The target was a DUF4259 domain-containing protein from Limnoglobus roseus.

Target sequence: MGSWGPEPWANDTASDWYDDLFEQTGFARRVEEAMRLDVSGDEETVRAAAYLVVVLARGTVWPGDRRAVLELAASKLQEMLDREDELDLPDHHLDRVREELQVLRDRLAGGRG

Starting nanobody, numbered sequentially along the chain: QVQLVESGGGLVQAGGSLRLSCAASESSFELILVGWFRQAPGPEREFVATIVVEFGVAYYRNSVKGRFTISRDNAKNTVYLQMNNMKPEDTAVYYCAAIALPKGNLDILYHYWGQGTQVTVSS

The predicted pose of the binder on its target:
């Protein structure tokens, strides 16, 4: 087995244990379920799930419909920004949310193929 | 860079317990997931457990649920695997593994492996 590129998930060994993680734990399903919670009642949980999508929903790491999970995460982060006064989030949290949302949008634009 | 140092392996009788430790050296990386894989003679390396560092959420291979517990001590930058009610089929080399990002860069993921620690469960 060999490396496929500069990212850790681009080699056969890394891809195999990501696949085992997701298969053995239902990781993707659990993250998607957490993201679908109401941001006003479960903001921290929704934010945590969206962050995992930002980090892990790339290349051959995330199983299933990667575009759909990126769109879901982007919609939930946008909802947090739209409701920022209600959620009373500190400015540095909002800056992080904006940065992560931009990453998701860049991937959605680049992943149209 | 991230360096992972495992400890706590050894010989235990069936039904016994061991606690593995994985100490991560400080670096300019943010640890995302830290976890454990194991490799027995013959079978391929398999996932055991992971913890999401930021949020403390744990995920387990089905065969170890209820017997193994993964936890973290952020003050010591250490992740633990408590293994209870051990069985001969738990015998393997256990590897600590981590997924990390350079701080300030969400585009590049790195993974790191420890050198492995032998765990042997006698009948």
């Amino acid at each position: 087995m060999g490396s496929w590129g500069p990212e850790p998930w681009a080699n056969d060994t890394a891809s195999d244990w990501y696949d085992d993680l997701f298969e053995q734990t239902g990781f993707a399903r659990r993250v998607e379920e957490a993201m679908r919670l109401d941001v006003s009642g479960d903001e921290e949980t929704v934010r945590a799930a969206a962050y995992l999508v930002v980090v892990l929903a790339r290349g051959t790491v995330w199983p299933g419909d990667r575009r759909a999970v990126l769109e879901l995460a982007a919609s939930k982060l946008q909802e947090m920004l739209d409701r920022e006064d209600e959620l009373d989030l500190p400015d540095h949290h909002l800056d992080r949310v904006r940065e992560e949302l931009q990453v998701l949008r860049d991937r959605l634009a680049g992943g149209r193929g | 860079q991230v360096q992972l140092v495992e400890s706590g392996g050894g010989l235990v009788q069936a039904g016994g317990s061991l606690r593995l430790s994985c100490a991560a050296s400080e670096s300019s990386f943010e640890l995302i997931l830290v976890g454990w894989f194991r490799q027995a003679p013959g079978p391929e390396r398999e996932f055991v457990a992971t913890i999401v560092v930021e949020f403390g959420v744990a995920y387990y291979r089905n065969s170890v649920k209820g017997r193994f517990t993964i936890s973290r001590d952020n003050a010591k930058n250490t992740v633990y695997l408590q293994m209870n009610n051990m069985k001969p089929e738990d015998t393997a080399v256990y590897y600590c593994a981590a997924i990390a990002l350079p701080k300030g860069n969400l585009d590049i993921l790195y993974h790191y492996w420890g050198q492995g620690t032998q765990v042997t469960v006698s009948s």

Every structure here was predicted, and every verdict on binding was computed from those structures rather than measured.

## Design 1: positions 101 and 106

The first design put glutamate in place of Leu101 and isoleucine in place of Leu106, both in the nanobody's CDR3. The predicted effect was strongly negative. Leu101 had grazed the target's Tyr51 and Val55, while Leu106 had rested on target Val103 and hydrogen-bonded through its backbone to Arg58 and Arg107. The variant could not be placed reliably. A charge beside a nonpolar patch or new branching near the backbone could have been responsible.

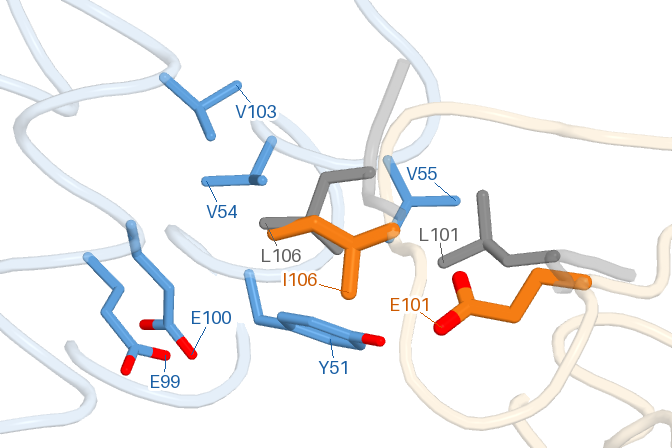
Glu101 and Ile106 near target Tyr51, Val55 and Val103, with old side chains gray, new ones orange and target residues blue. In every panel, a dashed line is a polar contact in that particular model; the text goes by what most predictions agree on, which may be fewer bonds.

## Design 2: positions 59 and 109

With glutamine in place of Tyr59 in CDR2 and phenylalanine in place of Leu109 in CDR3, the nanobody was expected to be a weaker binder than the incumbent, still the starting sequence. Tyr59 had lain against the target's Thr25, Phe27 and Arg30, and Leu109 against its Arg58. No dependable complex emerged, so a lost ring at one site could not be separated from added bulk at the other.

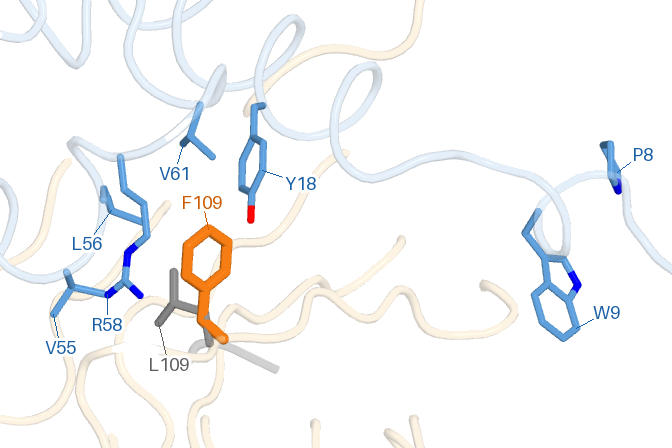
Phenylalanine in place of Leu109, near target Tyr18, Val55 and Arg58.

## Design 3: positions 99 and 106

Asparagine in place of Ile99, together with isoleucine in place of Leu106, was predicted to be severely damaging. In CDR3, Ile99 had nestled against the target's Trp17 and Tyr18, rings that a small polar amide would probably cover poorly. The binding mode was left uncertain, however, and the substitution beside target Val103 may have contributed.

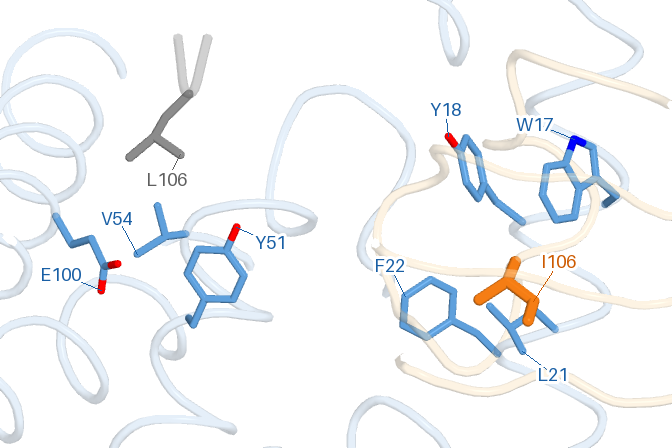
Isoleucine in place of Leu106, overlaid on the earlier pose, with target Tyr51, Val54 and Glu100.

## Design 4: positions 50 and 59

CDR2 received alanine in place of Thr50 and arginine in place of Tyr59. This design was far less likely to bind, by the model. Thr50 had only brushed the target's Leu21, whereas Tyr59 had covered Thr25, Phe27 and Arg30. An arginine there might be repelled by target Arg30, but with two substitutions and no trustworthy structure, that remained conjecture.

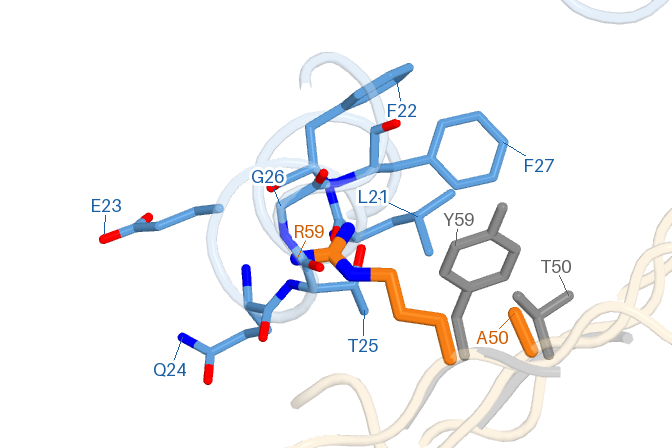
Ala50 and Arg59, overlaid on the earlier pose, near target Leu21, Thr25 and Phe27.

## Design 5: positions 106 and 110

Proline in place of Leu106 and glycine in place of Tyr110 were predicted to destabilize the complex greatly, and no convincing arrangement was found. Tyr110 had made no consistent contact, but the backbone of Leu106 had bonded to the target's Arg58 and Arg107. Proline restricts a backbone and glycine loosens it, so either might have disturbed the shape of CDR3.

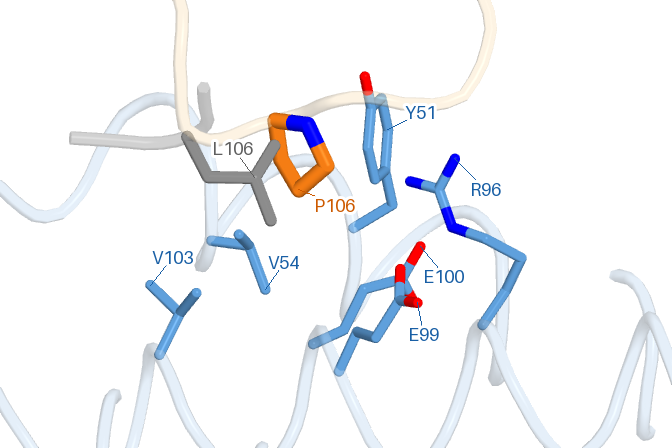
Proline in place of Leu106, near target Tyr51, Glu100 and Val103.

## Design 6: position 106

Tryptophan in place of Leu106 was predicted to be highly advantageous, and this design became the incumbent. The backbone bonds to target Arg58 and Arg107 survived. Where leucine had leaned on Val103, the indole also reached the target's Tyr51, Val54, Val55, Arg96, Glu99 and Glu100, and the residue gained a hydrogen bond to Glu99. Elsewhere, nanobody Val52 picked up target Tyr51. Leucine had apparently underfilled a site between helices that suited a broad ring with a hydrogen-bond donor.

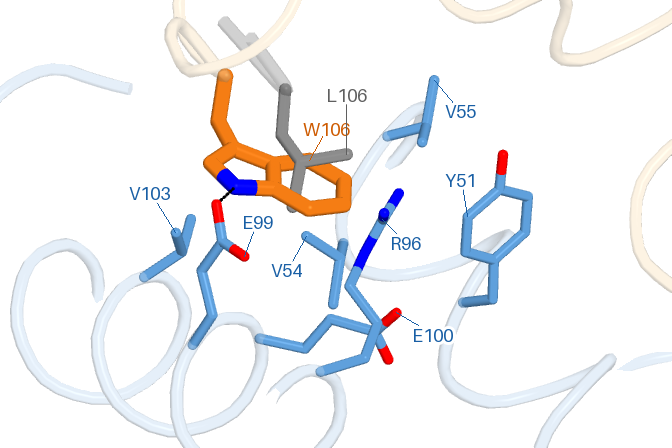
Tryptophan in place of Leu106, among target Tyr51, Val54, Val55, Glu99 and Val103.

## Design 7: position 30

In CDR1, arginine in place of Glu30 was predicted to be tolerated, with no real change, and the incumbent stayed. Glu30 had formed a hydrogen bond with the target's Tyr51 and a salt bridge with its Arg96. Arginine lost both and brought a like charge near Arg96, which also lost touch with nanobody Trp106. The contacts suggested a penalty and did not explain its absence.

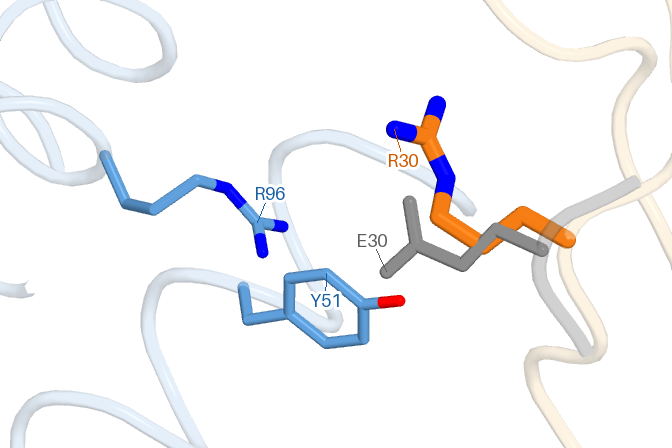
Arginine in place of Glu30, beside target Tyr51 and Arg96.

## Design 8: positions 55 and 111

Arginine in place of Phe55 in CDR2 and tyrosine in place of His111 in CDR3 gave what was expected to be a much weaker binder, with no reliable docking. Phe55 had sat against the target's Glu44, Arg47, Ala48 and Tyr51. His111 had fitted against target Ala14, Trp17 and Tyr18, hydrogen-bonding to the last. Both were well engaged, so either the new charge or the larger ring could have done the harm.

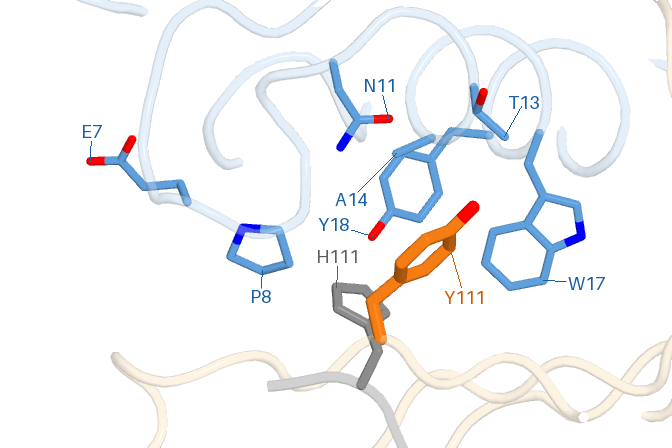
Tyrosine in place of His111, near target Ala14, Trp17 and Tyr18.

## Design 9: positions 52 and 55

Two CDR2 side chains grew, with isoleucine in place of Val52 and tryptophan in place of Phe55. The predicted effect was sharply negative. Ile52 kept the target's Leu52 but lost Tyr51, and Trp55 retained only Ala48 of phenylalanine's partners. The nanobody shifted: its Tyr59 traded target Leu52 for Thr25, its Trp113 met target Trp9, and its Leu109 left target Val55. The combined bulk may have pushed CDR2 off the helix.

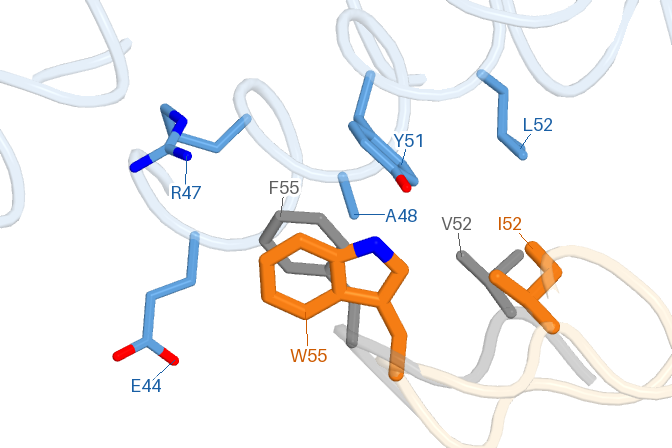
Ile52 and Trp55 beside target Ala48, Tyr51 and Leu52.

## Design 10: positions 32 and 110

Valine in place of Ile32 in CDR1 and isoleucine in place of Tyr110 in CDR3 made the nanobody more likely to bind, by the model, and both were carried forward. Val32 touched the target's Tyr51 and Val55 just as isoleucine had, while Ile110 gave up a contact that tyrosine had made with target Pro6 in the previous incumbent. The contacts offered no clear reason for the gain.

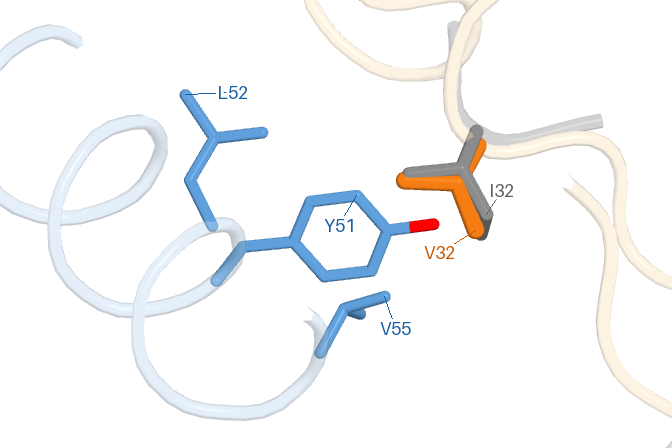
Valine in place of Ile32, beside target Tyr51, Leu52 and Val55.

## Design 11: positions 32 and 109

Isoleucine in place of Val32, a reversion, came with methionine in place of Leu109. The pair was predicted to destabilize the complex substantially. Position 32 still met the target's Tyr51 and Val55, and position 109 its Arg58, but the nanobody moved. In its framework, Phe47 lost a backbone hydrogen bond to target Asp20 and Trp113 lost target Thr13. Small changes in shape seemed to have altered how the whole domain sat.

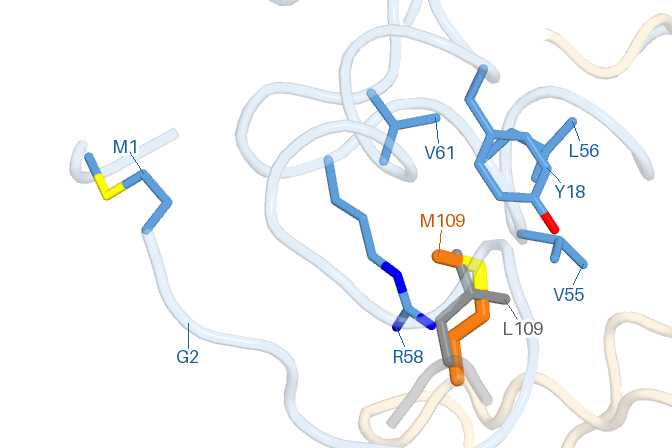
Methionine in place of Leu109, near target Val55, Leu56 and Arg58.

## Design 12: positions 97 and 109

For phenylalanine in place of Ala97 with methionine in place of Leu109, both in CDR3, the predicted effect was neutral, and neither was adopted. Phe97 touched the target's Trp17, as alanine had, while nanobody Leu33 lost that contact. Met109 kept target Arg58 and added Val55. Methionine was thus acceptable in this setting, which cast some suspicion on Ile32 in the previous design.

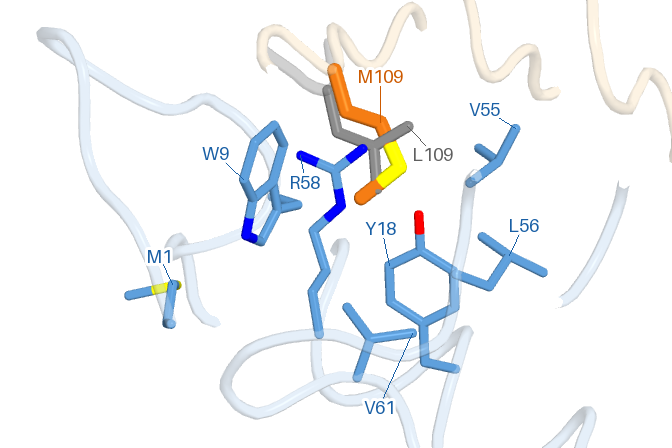
Methionine in place of Leu109, with target Tyr18, Val55 and Arg58.

## Design 13: position 110

Restoring tyrosine in place of Ile110 left the nanobody about as likely to bind, by the model, and the incumbent kept isoleucine. The ring regained the target's Pro6, where isoleucine had no lasting partner, to little apparent benefit. Because this design isolated position 110, it suggested that the gain in design 10 had come mainly from Val32.

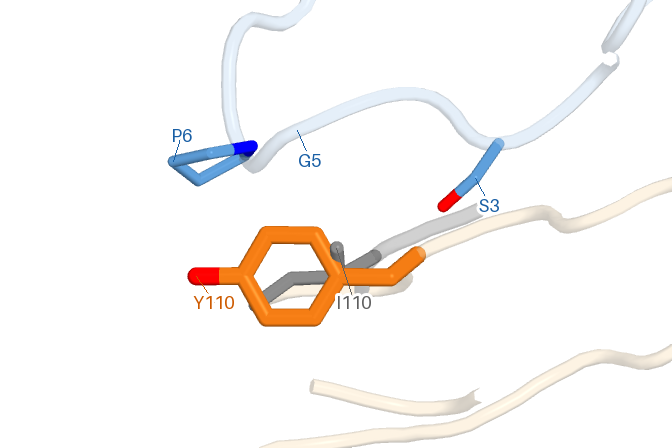
Tyrosine in place of Ile110, near target Ser3, Gly5 and Pro6.

## Design 14: position 109

Arginine in place of Leu109 was predicted to be very damaging. Leucine had lain along the target's Arg58, a loop residue that also bonded to the CDR3 backbone. The variant had no credible pose to inspect, but repulsion between the arginines was a plausible cause, consistent with the tolerance of uncharged methionine in design 12.

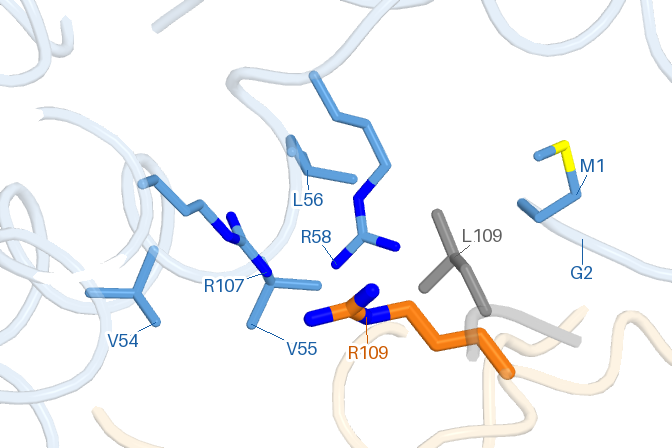
Arginine in place of Leu109, overlaid on the earlier pose, near target Val55, Arg58 and Arg107.

## Design 15: position 55

With glutamate in place of Phe55, the nanobody was expected to be a far weaker binder, and its placement became uncertain. Phenylalanine had covered the target's Arg47, Ala48 and Tyr51. An acid might have paired with Arg47, but would have covered this patch poorly and sat near target Glu44. Since the designs with arginine and tryptophan here also fared badly, albeit with second substitutions, the site probably favored a nonpolar ring of phenylalanine's size.

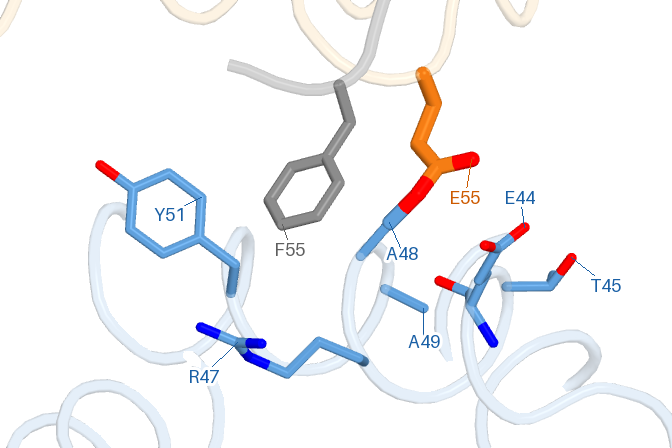
Glutamate in place of Phe55, near target Glu44, Arg47, Ala48 and Tyr51.

## Design 16: positions 52 and 97

Isoleucine in place of Val52 and phenylalanine in place of Ala97 were together predicted to stabilize the complex, giving a new incumbent. Each kept its predecessor's partners: target Tyr51 and Leu52 for Ile52, and target Trp17 for Phe97.

Around them, nanobody Leu33 moved from the target's Trp17 to its Phe27. In the framework, Phe37 gained target Leu21, and Arg45 formed a salt bridge with target Asp20 as Phe47 let go of it. Fuller packing may have reseated this face, though neither substitution was tested alone. The result also made Trp55 the likelier culprit in design 9.

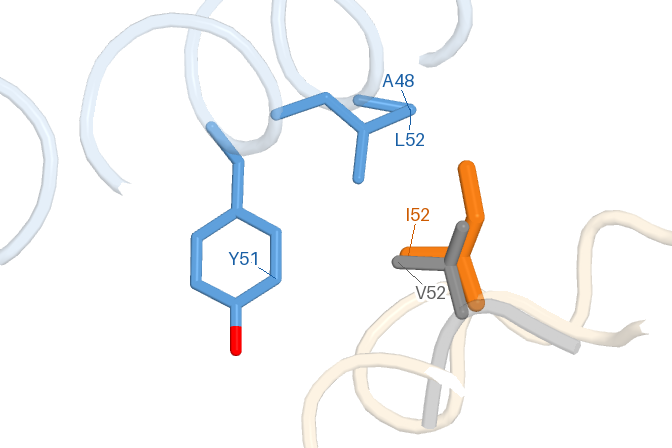
Isoleucine in place of Val52, beside target Ala48, Tyr51 and Leu52.

## Design 17: position 52

Arginine in place of Ile52 made the nanobody much less likely to bind, by the model, and yielded no well-defined complex. Isoleucine, like valine before it, had rested on the target's Tyr51 and Leu52. A long, charged side chain presumably could not be buried on that hydrophobic surface.

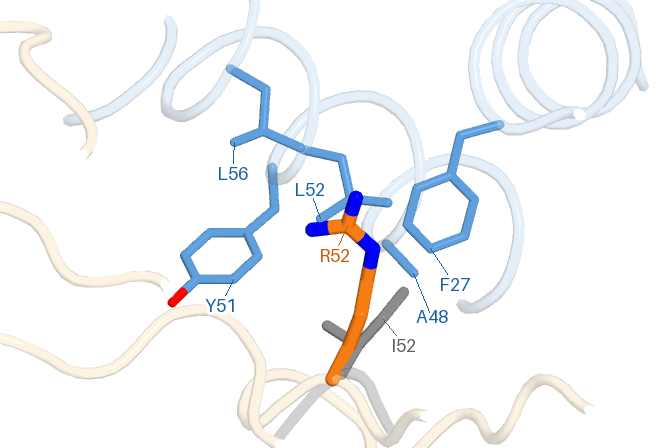
Arginine in place of Ile52, overlaid on the earlier pose, near target Phe27, Tyr51 and Leu52.

## What the predictions favored

The best was design 16, which carried Val32, Ile52, Phe97, Trp106 and Ile110. It had a confidently modelled interface and was expected to be a far stronger binder than the starting nanobody.

Final sequence: QVQLVESGGGLVQAGGSLRLSCAASESSFELVLVGWFRQAPGPEREFVATIIVEFGVAYYRNSVKGRFTISRDNAKNTVYLQMNNMKPEDTAVYYCFAIALPKGNWDILIHYWGQGTQVTVSS

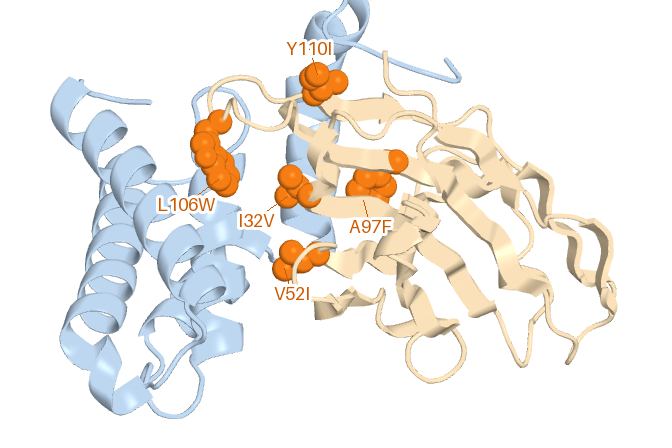
The whole final complex, with the target pale blue, the nanobody pale orange and side chains that differ from the start as orange spheres.

The predictions favored close, largely nonpolar coverage of the target helix bearing Tyr51 and Val55. The clearest gain came from nanobody Trp106, which filled the space between that helix and target Glu99 and Val103 while keeping backbone bonds to Arg58 and Arg107. Along the same helix, the nanobody did best with valine at 32, a branched aliphatic residue at 52 and phenylalanine at 55, with leucine or methionine at 109 beside target Arg58.

Target Trp17 and Tyr18 formed a second patch, covered by nanobody Phe97, Ile99 and His111 with help from framework Phe37 and Trp113, while nanobody Tyr59 lay on target Phe27 and Arg30. Designs that replaced Tyr59, Ile99 or His111 all lost ground, though always with a second substitution. Nanobody positions 30 and 110 accepted the alternatives tried singly.

The predictions argued most clearly against charge at the nanobody's nonpolar contacts, namely arginine at 52 or 109 and glutamate at 55. More tentatively, they discouraged extra bulk at 32 and 55, and isoleucine or proline at 106.